Our target is a protein containing an N-acetylmuramoyl-L-alanine amidase domain, a type of domain known for cutting bacterial cell wall. The site is made mostly of loops and short helices, rich in aromatic side chains, with positive charges among them.

Here is the target: MNPKFITVHCSATRPKHNFSVDALRDLHVNKNGWSDIWYHFYITADGAVNLCRPLTRKGAHVKGHNTDNIGICLEGGLNNDTGKPDDTYNHNQRAALKALVKKLQTEHGISQENVKGHRDWYGDANGDGVIDRHDWLKACPCFDVKKEIARW

And here is our starting design, a helical minibinder of 92 residues: SNLARDAVSRASPILRRVMEEVLRELGMTLDEFARVIDESDDPMELEQLLARLYFAVKDASSRLSRSEKREFERIMRALGKIVERLEEELNQ

Backbone model:
């Protein structure tokens, strides 16, 4: 893998459910039957940065951009009470994300414009905001990554 | 393609009813769910959709026998393989 991009995703879970790295691995590998977790990094609600898929391997998180794209997943993205898309990320998670992204940018020469949220890869495939099942998918990672990194 | 539709159609009556109920809480029918799995070209939409189904059915698992829980795990694996194959095709 020759990284040129960083993409930020969310687990699309409620933080109160405590979706651990072990639970993520169990879901992807044991339940879905995949060879490995689809992301390179998973940042849990306590701000811990968990290395998942090694950077020598391509990810499985962005159509057509898995050989040059580092995948970072944040635990959360759904409101604890409503289950709808929400900026659930606490200060520990935001600090961990900033430190990780800046480190990866320096190590791989990744420019600021190539740090994106999942939703920044897909233009409006919409034609239809009619079916609400897409609300949380269109919102991933449920905050504006480009706006966030501009403040760094 | 109807691979996801075929996989979910194998669910026994109680498991099928549970899946239909949890998907309705997510705002979709079982037919709509299967269609998204069969037709979407967004791997992360599919990953998150599988995760939501899995956890919702797990939360309702007291309504399922041990055999029906095993059946659900087989359906999840079948759906996961469909999604994994799509990801491989999109990255050729």

Every structure and every effect on binding that we discuss is computed by a model, not measured. The binder meets the site mainly through its fourth and fifth helices. Each trial is made on the working design, the best one so far, and is compared with it.

We begin with arginine 77 to phenylalanine, which is predicted to strengthen binding. In the binder's fifth helix, Arg77 hydrogen bonds to the backbone of target Asn30. Phe77 instead lies against target Gly33 and forms a backbone-to-backbone hydrogen bond with target Lys31. Glycine leaves the main chain exposed, which probably suits a flat ring. Phe77 joins the working design.

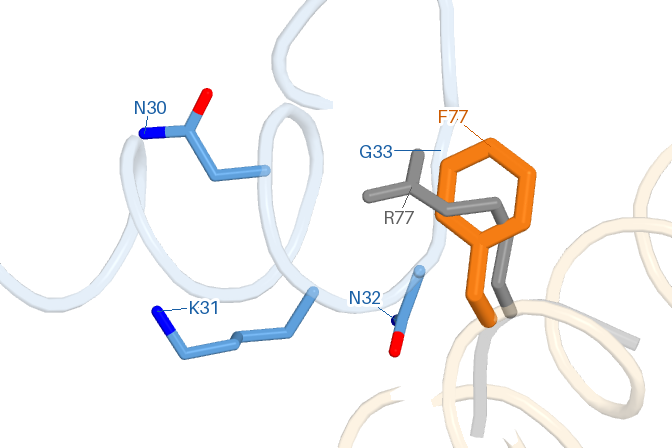
Arginine 77 to phenylalanine near target Asn30 to Gly33, with the old side chain gray, the new one orange and the target blue. Each close-up shows one of several predicted models, with close polar atoms joined by dashes; some don't hold up in repeat predictions, and the text doesn't count them.

Next come glutamate 47 to leucine and lysine 81 to threonine, together predicted to weaken binding sharply. The model can no longer place the binder reliably. Binder Glu47 had hydrogen bonded to target His28 and Tyr39, and binder Lys81 to the backbone of target Gly33. Losing those polar links may be the cause, but we cannot divide the blame. Both changes are dropped.

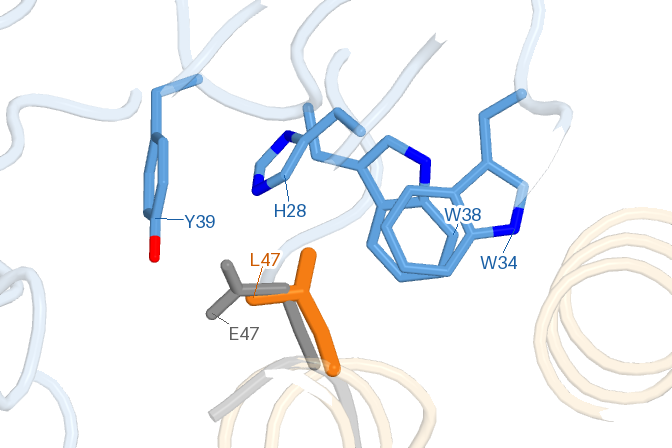
Glutamate 47 to leucine, with target His28, Trp34, Trp38 and Tyr39.

Methionine 44 to isoleucine leaves predicted binding about the same. At the start of the fourth helix, either side chain nestles among target His9, Tyr39, His61 and His118, so this pocket seems to accept a branched shape too. Met44 stays.

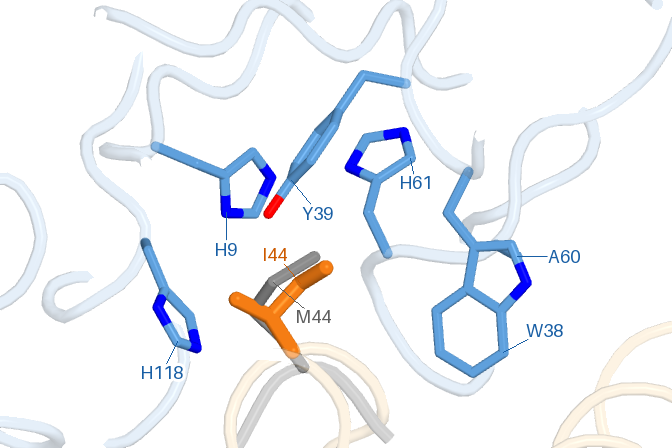
Methionine 44 to isoleucine, with target His9, Tyr39, His61 and His118.

With alanine 51 to threonine, binding is predicted to strengthen. Further along the same helix, Ala51 only grazes target Leu27, while threonine rests against it, and binder Phe55 gains contact with target His17. The larger side chain plausibly fills a small gap. We carry Thr51 forward.

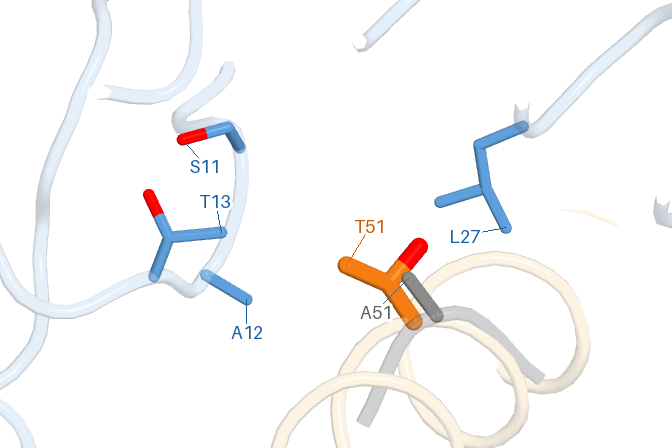
Alanine 51 to threonine, with target Ser11, Ala12, Thr13 and Leu27.

Glutamate 84 to glutamine makes no real difference to predicted binding. This fifth-helix position loses a hydrogen bond to the backbone of target Ser35 but still leans on target Trp34, suggesting that neither that bond nor the charge is essential. We keep Glu84.

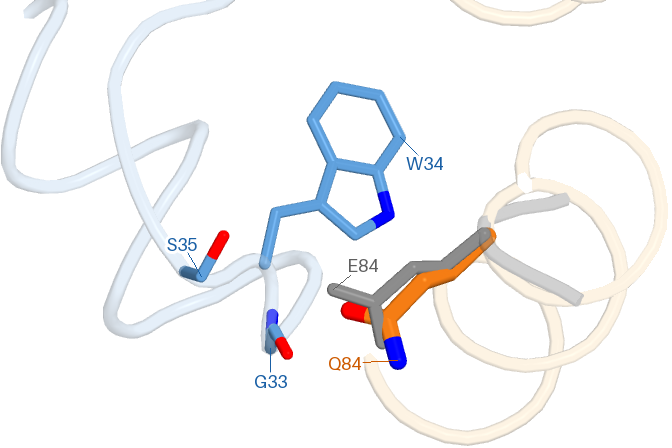
Glutamate 84 to glutamine, with target Gly33, Trp34 and Ser35.

Now we pair phenylalanine 55 to valine with glutamate 89 to arginine, and the pair is predicted to strengthen binding. Binder Val55 keeps the ring's contacts with target His17 and Phe19 but gives up Thr13. Neither residue at binder position 89 touches the target consistently. Elsewhere, binder Asp41 and Asp42 gain contacts with target Lys63, while binder Glu47 loses its bond to target Tyr39. The binder may be settling differently, though neither change can take the credit alone. Both enter the working design.

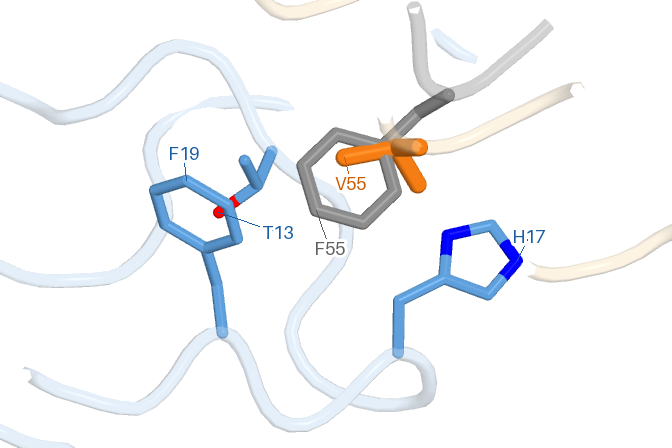
Phenylalanine 55 to valine, with target Thr13, His17 and Phe19.

For lysine 81 to isoleucine, the prediction is much weaker binding. Binder Lys81 hydrogen bonds to the backbone of target Gly33, whereas isoleucine merely brushes target Asn32 and Trp34. A long side chain that donates a hydrogen bond seems valuable here, which also fits the earlier trial containing threonine. Lys81 remains.

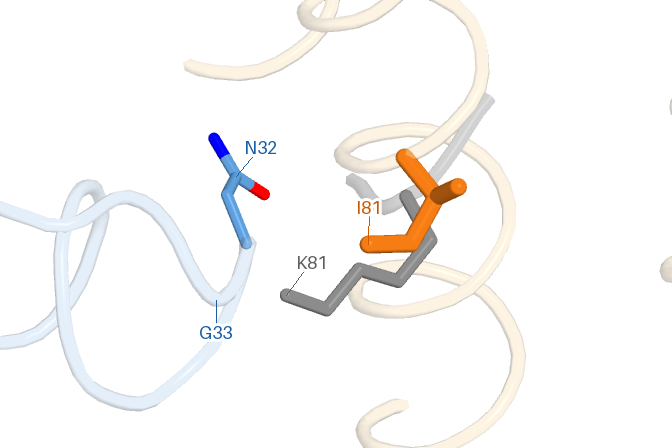
Lysine 81 to isoleucine, with target Asn32 and Gly33.

Glutamate 25 to phenylalanine is predicted to weaken binding greatly. From the binder's second helix, Glu25 forms a salt bridge with target Arg14. The uncharged ring hardly meets that arginine, so the lost charge pairing is a likely cause. We set the change aside.

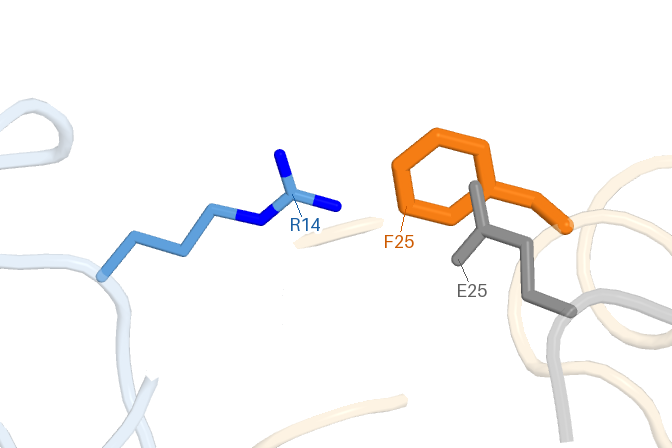
Glutamate 25 to phenylalanine beside target Arg14, with the old binder laid onto the new pose.

Then we try leucine 50 to alanine, and predicted binding weakens substantially. In the fourth helix, Leu50 presses against target Trp34. Alanine loses that contact and only skims target Leu27 and Asn32, presumably leaving a hollow beside the tryptophan. The working design keeps its leucine.

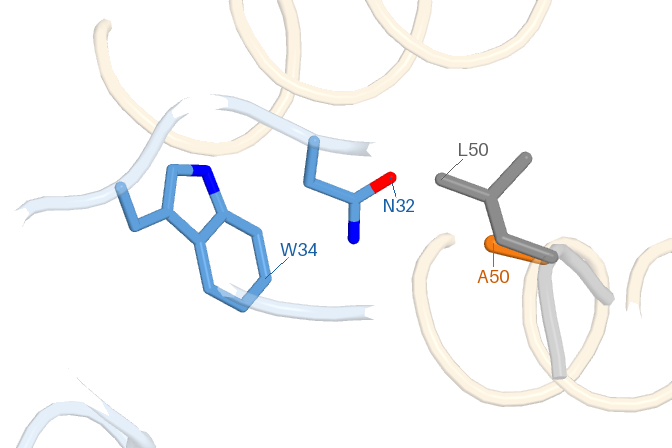
Leucine 50 to alanine, with target Asn32 and Trp34.

Methionine 44 to threonine has little effect on predicted binding. The smaller side chain gives up target Trp38 and Tyr39, keeps His61 and His118, reaches Val62 and adds a hydrogen bond to His118. These exchanges may roughly cancel, and as with isoleucine, the position looks tolerant. Again Met44 stays.

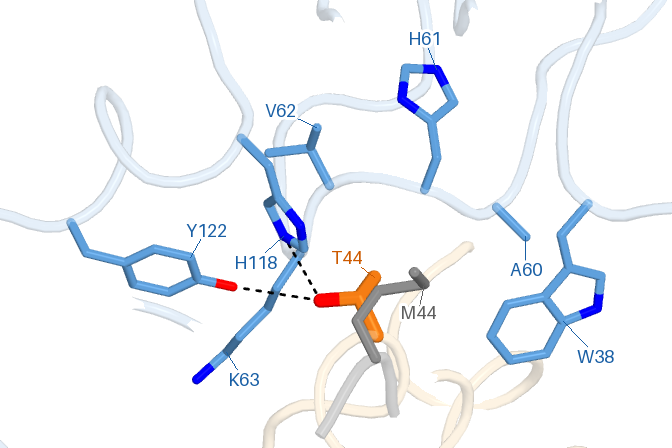
Methionine 44 to threonine, with target Trp38, His61, Val62 and His118.

Changing tyrosine 54 to leucine is predicted to weaken binding severely, leaving no dependable model of the complex. From the fourth helix, Tyr54 lies against target Phe19, Asp26, Leu27 and Lys31, and hydrogen bonds to Asp26. Leucine has neither the broad ring nor the hydroxyl, and either could matter. We retain Tyr54.

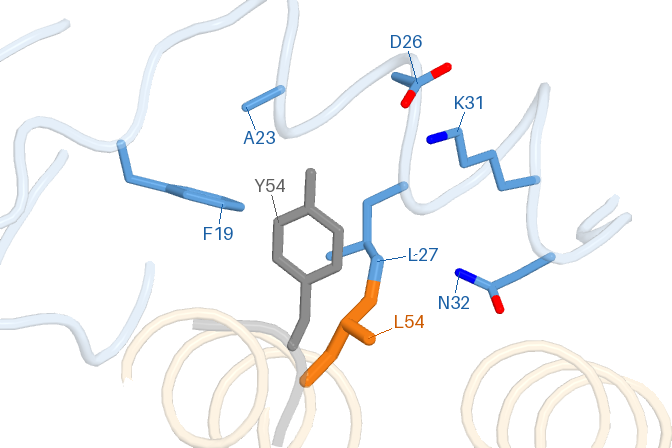
Tyrosine 54 to leucine, with target Phe19, Asp26, Leu27 and Lys31.

Glutamate 32 to proline, combined with leucine 50 to lysine, is predicted to leave binding far weaker. Here too the binder's position becomes uncertain. Proline removes binder Glu32's salt bridge with target Arg133 and could disturb the third helix, while lysine brings a charge to the position that covered target Trp34. Either might be responsible, and neither is kept.

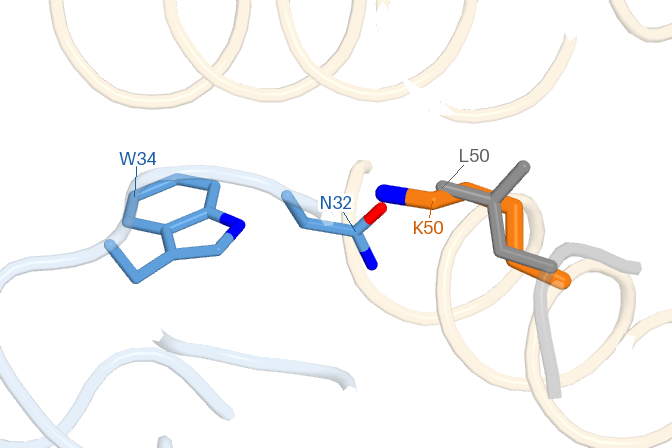
Leucine 50 to lysine, with target Asn32 and Trp34.

We turn to valine 55 to phenylalanine together with glutamate 87 to alanine, where binding is predicted to weaken by a large margin. The restored ring regains target Thr13. In the fifth helix, Ala87 keeps target Trp38 but loses Ala60, and binder Asp41 and Asp42 let go of target Lys63. That loop contact moves opposite to what we saw when valine came in, but the two changes cannot be separated. Val55 and Glu87 stay.

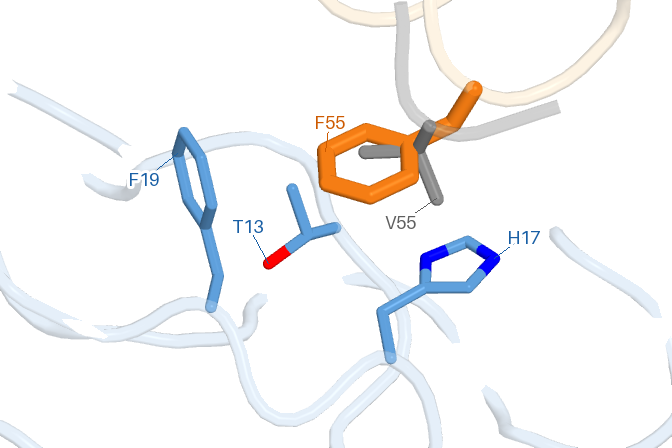
Valine 55 to phenylalanine, with target Thr13, His17 and Phe19.

Glutamate 25 to tyrosine is predicted to weaken binding. Like phenylalanine, tyrosine forfeits the salt bridge and makes only glancing contact with target Arg14. The loss is smaller this time, for reasons the contacts do not reveal, but both rings point to the value of a negative charge. Glu25 remains.

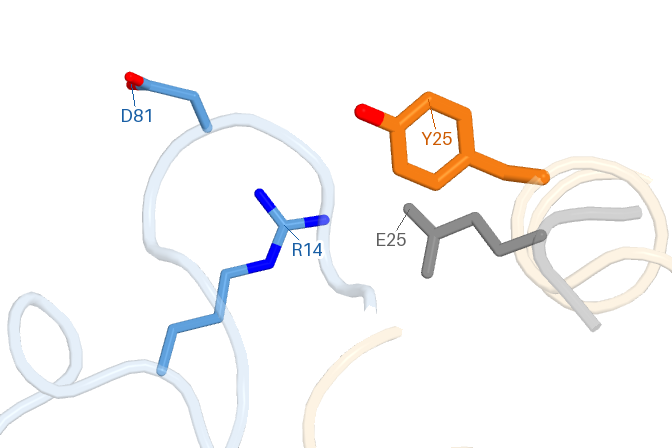
Glutamate 25 to tyrosine, with target Arg14 and Asp81.

With phenylalanine 77 to tryptophan, predicted binding is essentially unchanged. Tryptophan keeps the backbone hydrogen bond with target Lys31 and the contact with Gly33, though it loses the one phenylalanine now has with Asn32. The extra ring apparently adds nothing useful, so we keep Phe77.

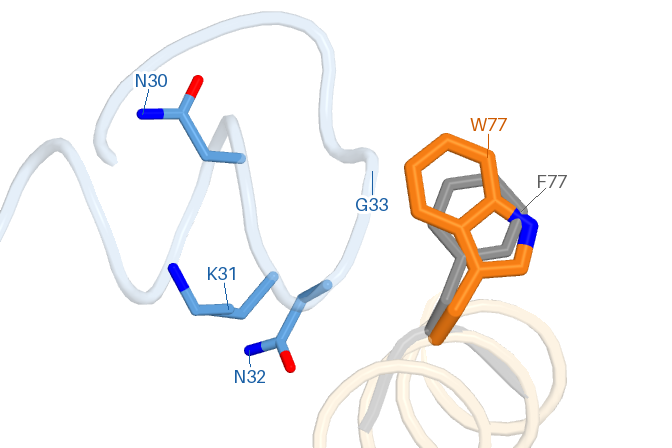
Phenylalanine 77 to tryptophan, with target Asn30 to Gly33.

The best design overall therefore carries arginine 77 to phenylalanine, alanine 51 to threonine, phenylalanine 55 to valine and glutamate 89 to arginine. Its interface is modelled with confidence, and it is predicted to bind much more strongly than the starting design.

Its sequence is: SNLARDAVSRASPILRRVMEEVLRELGMTLDEFARVIDESDDPMELEQLLTRLYVAVKDASSRLSRSEKREFERIMFALGKIVERLEERLNQ

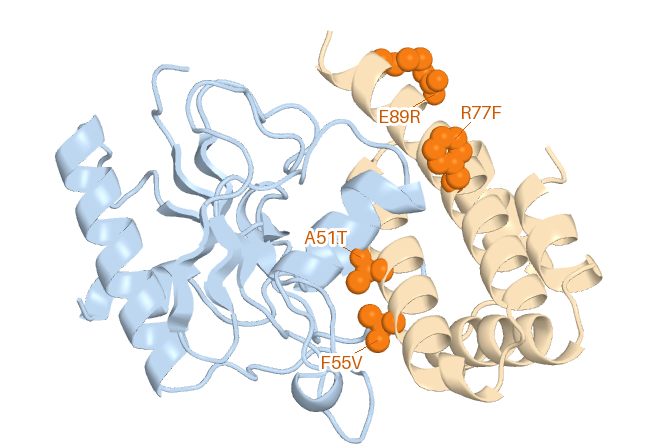
The whole final complex, with the target pale blue, the binder pale orange and the side chains that differ from the start as orange spheres.

So what does this target want? On the binder's fourth helix, the predictions favor a hydrophobic leucine at 50 against target Trp34, a threonine at 51 reaching target Leu27, and a tyrosine at 54 offering both ring and hydroxyl around target Asp26. On the fifth, they favor an aromatic ring at 77 over target Gly33 and a lysine at 81 bonding to that glycine's backbone. They also favor an acid at binder position 25, facing target Arg14.

Binder Glu32, Glu47 and Glu87, and the pairing of Val55 with Arg89, look worth keeping, although each was tested only alongside another change. Position 44 accepts methionine, isoleucine or threonine, and position 84 accepts glutamine. What the predictions advise against is shrinking the side chains at 50 and 54, or trading the charged ones at 25 and 81 for uncharged, greasier residues.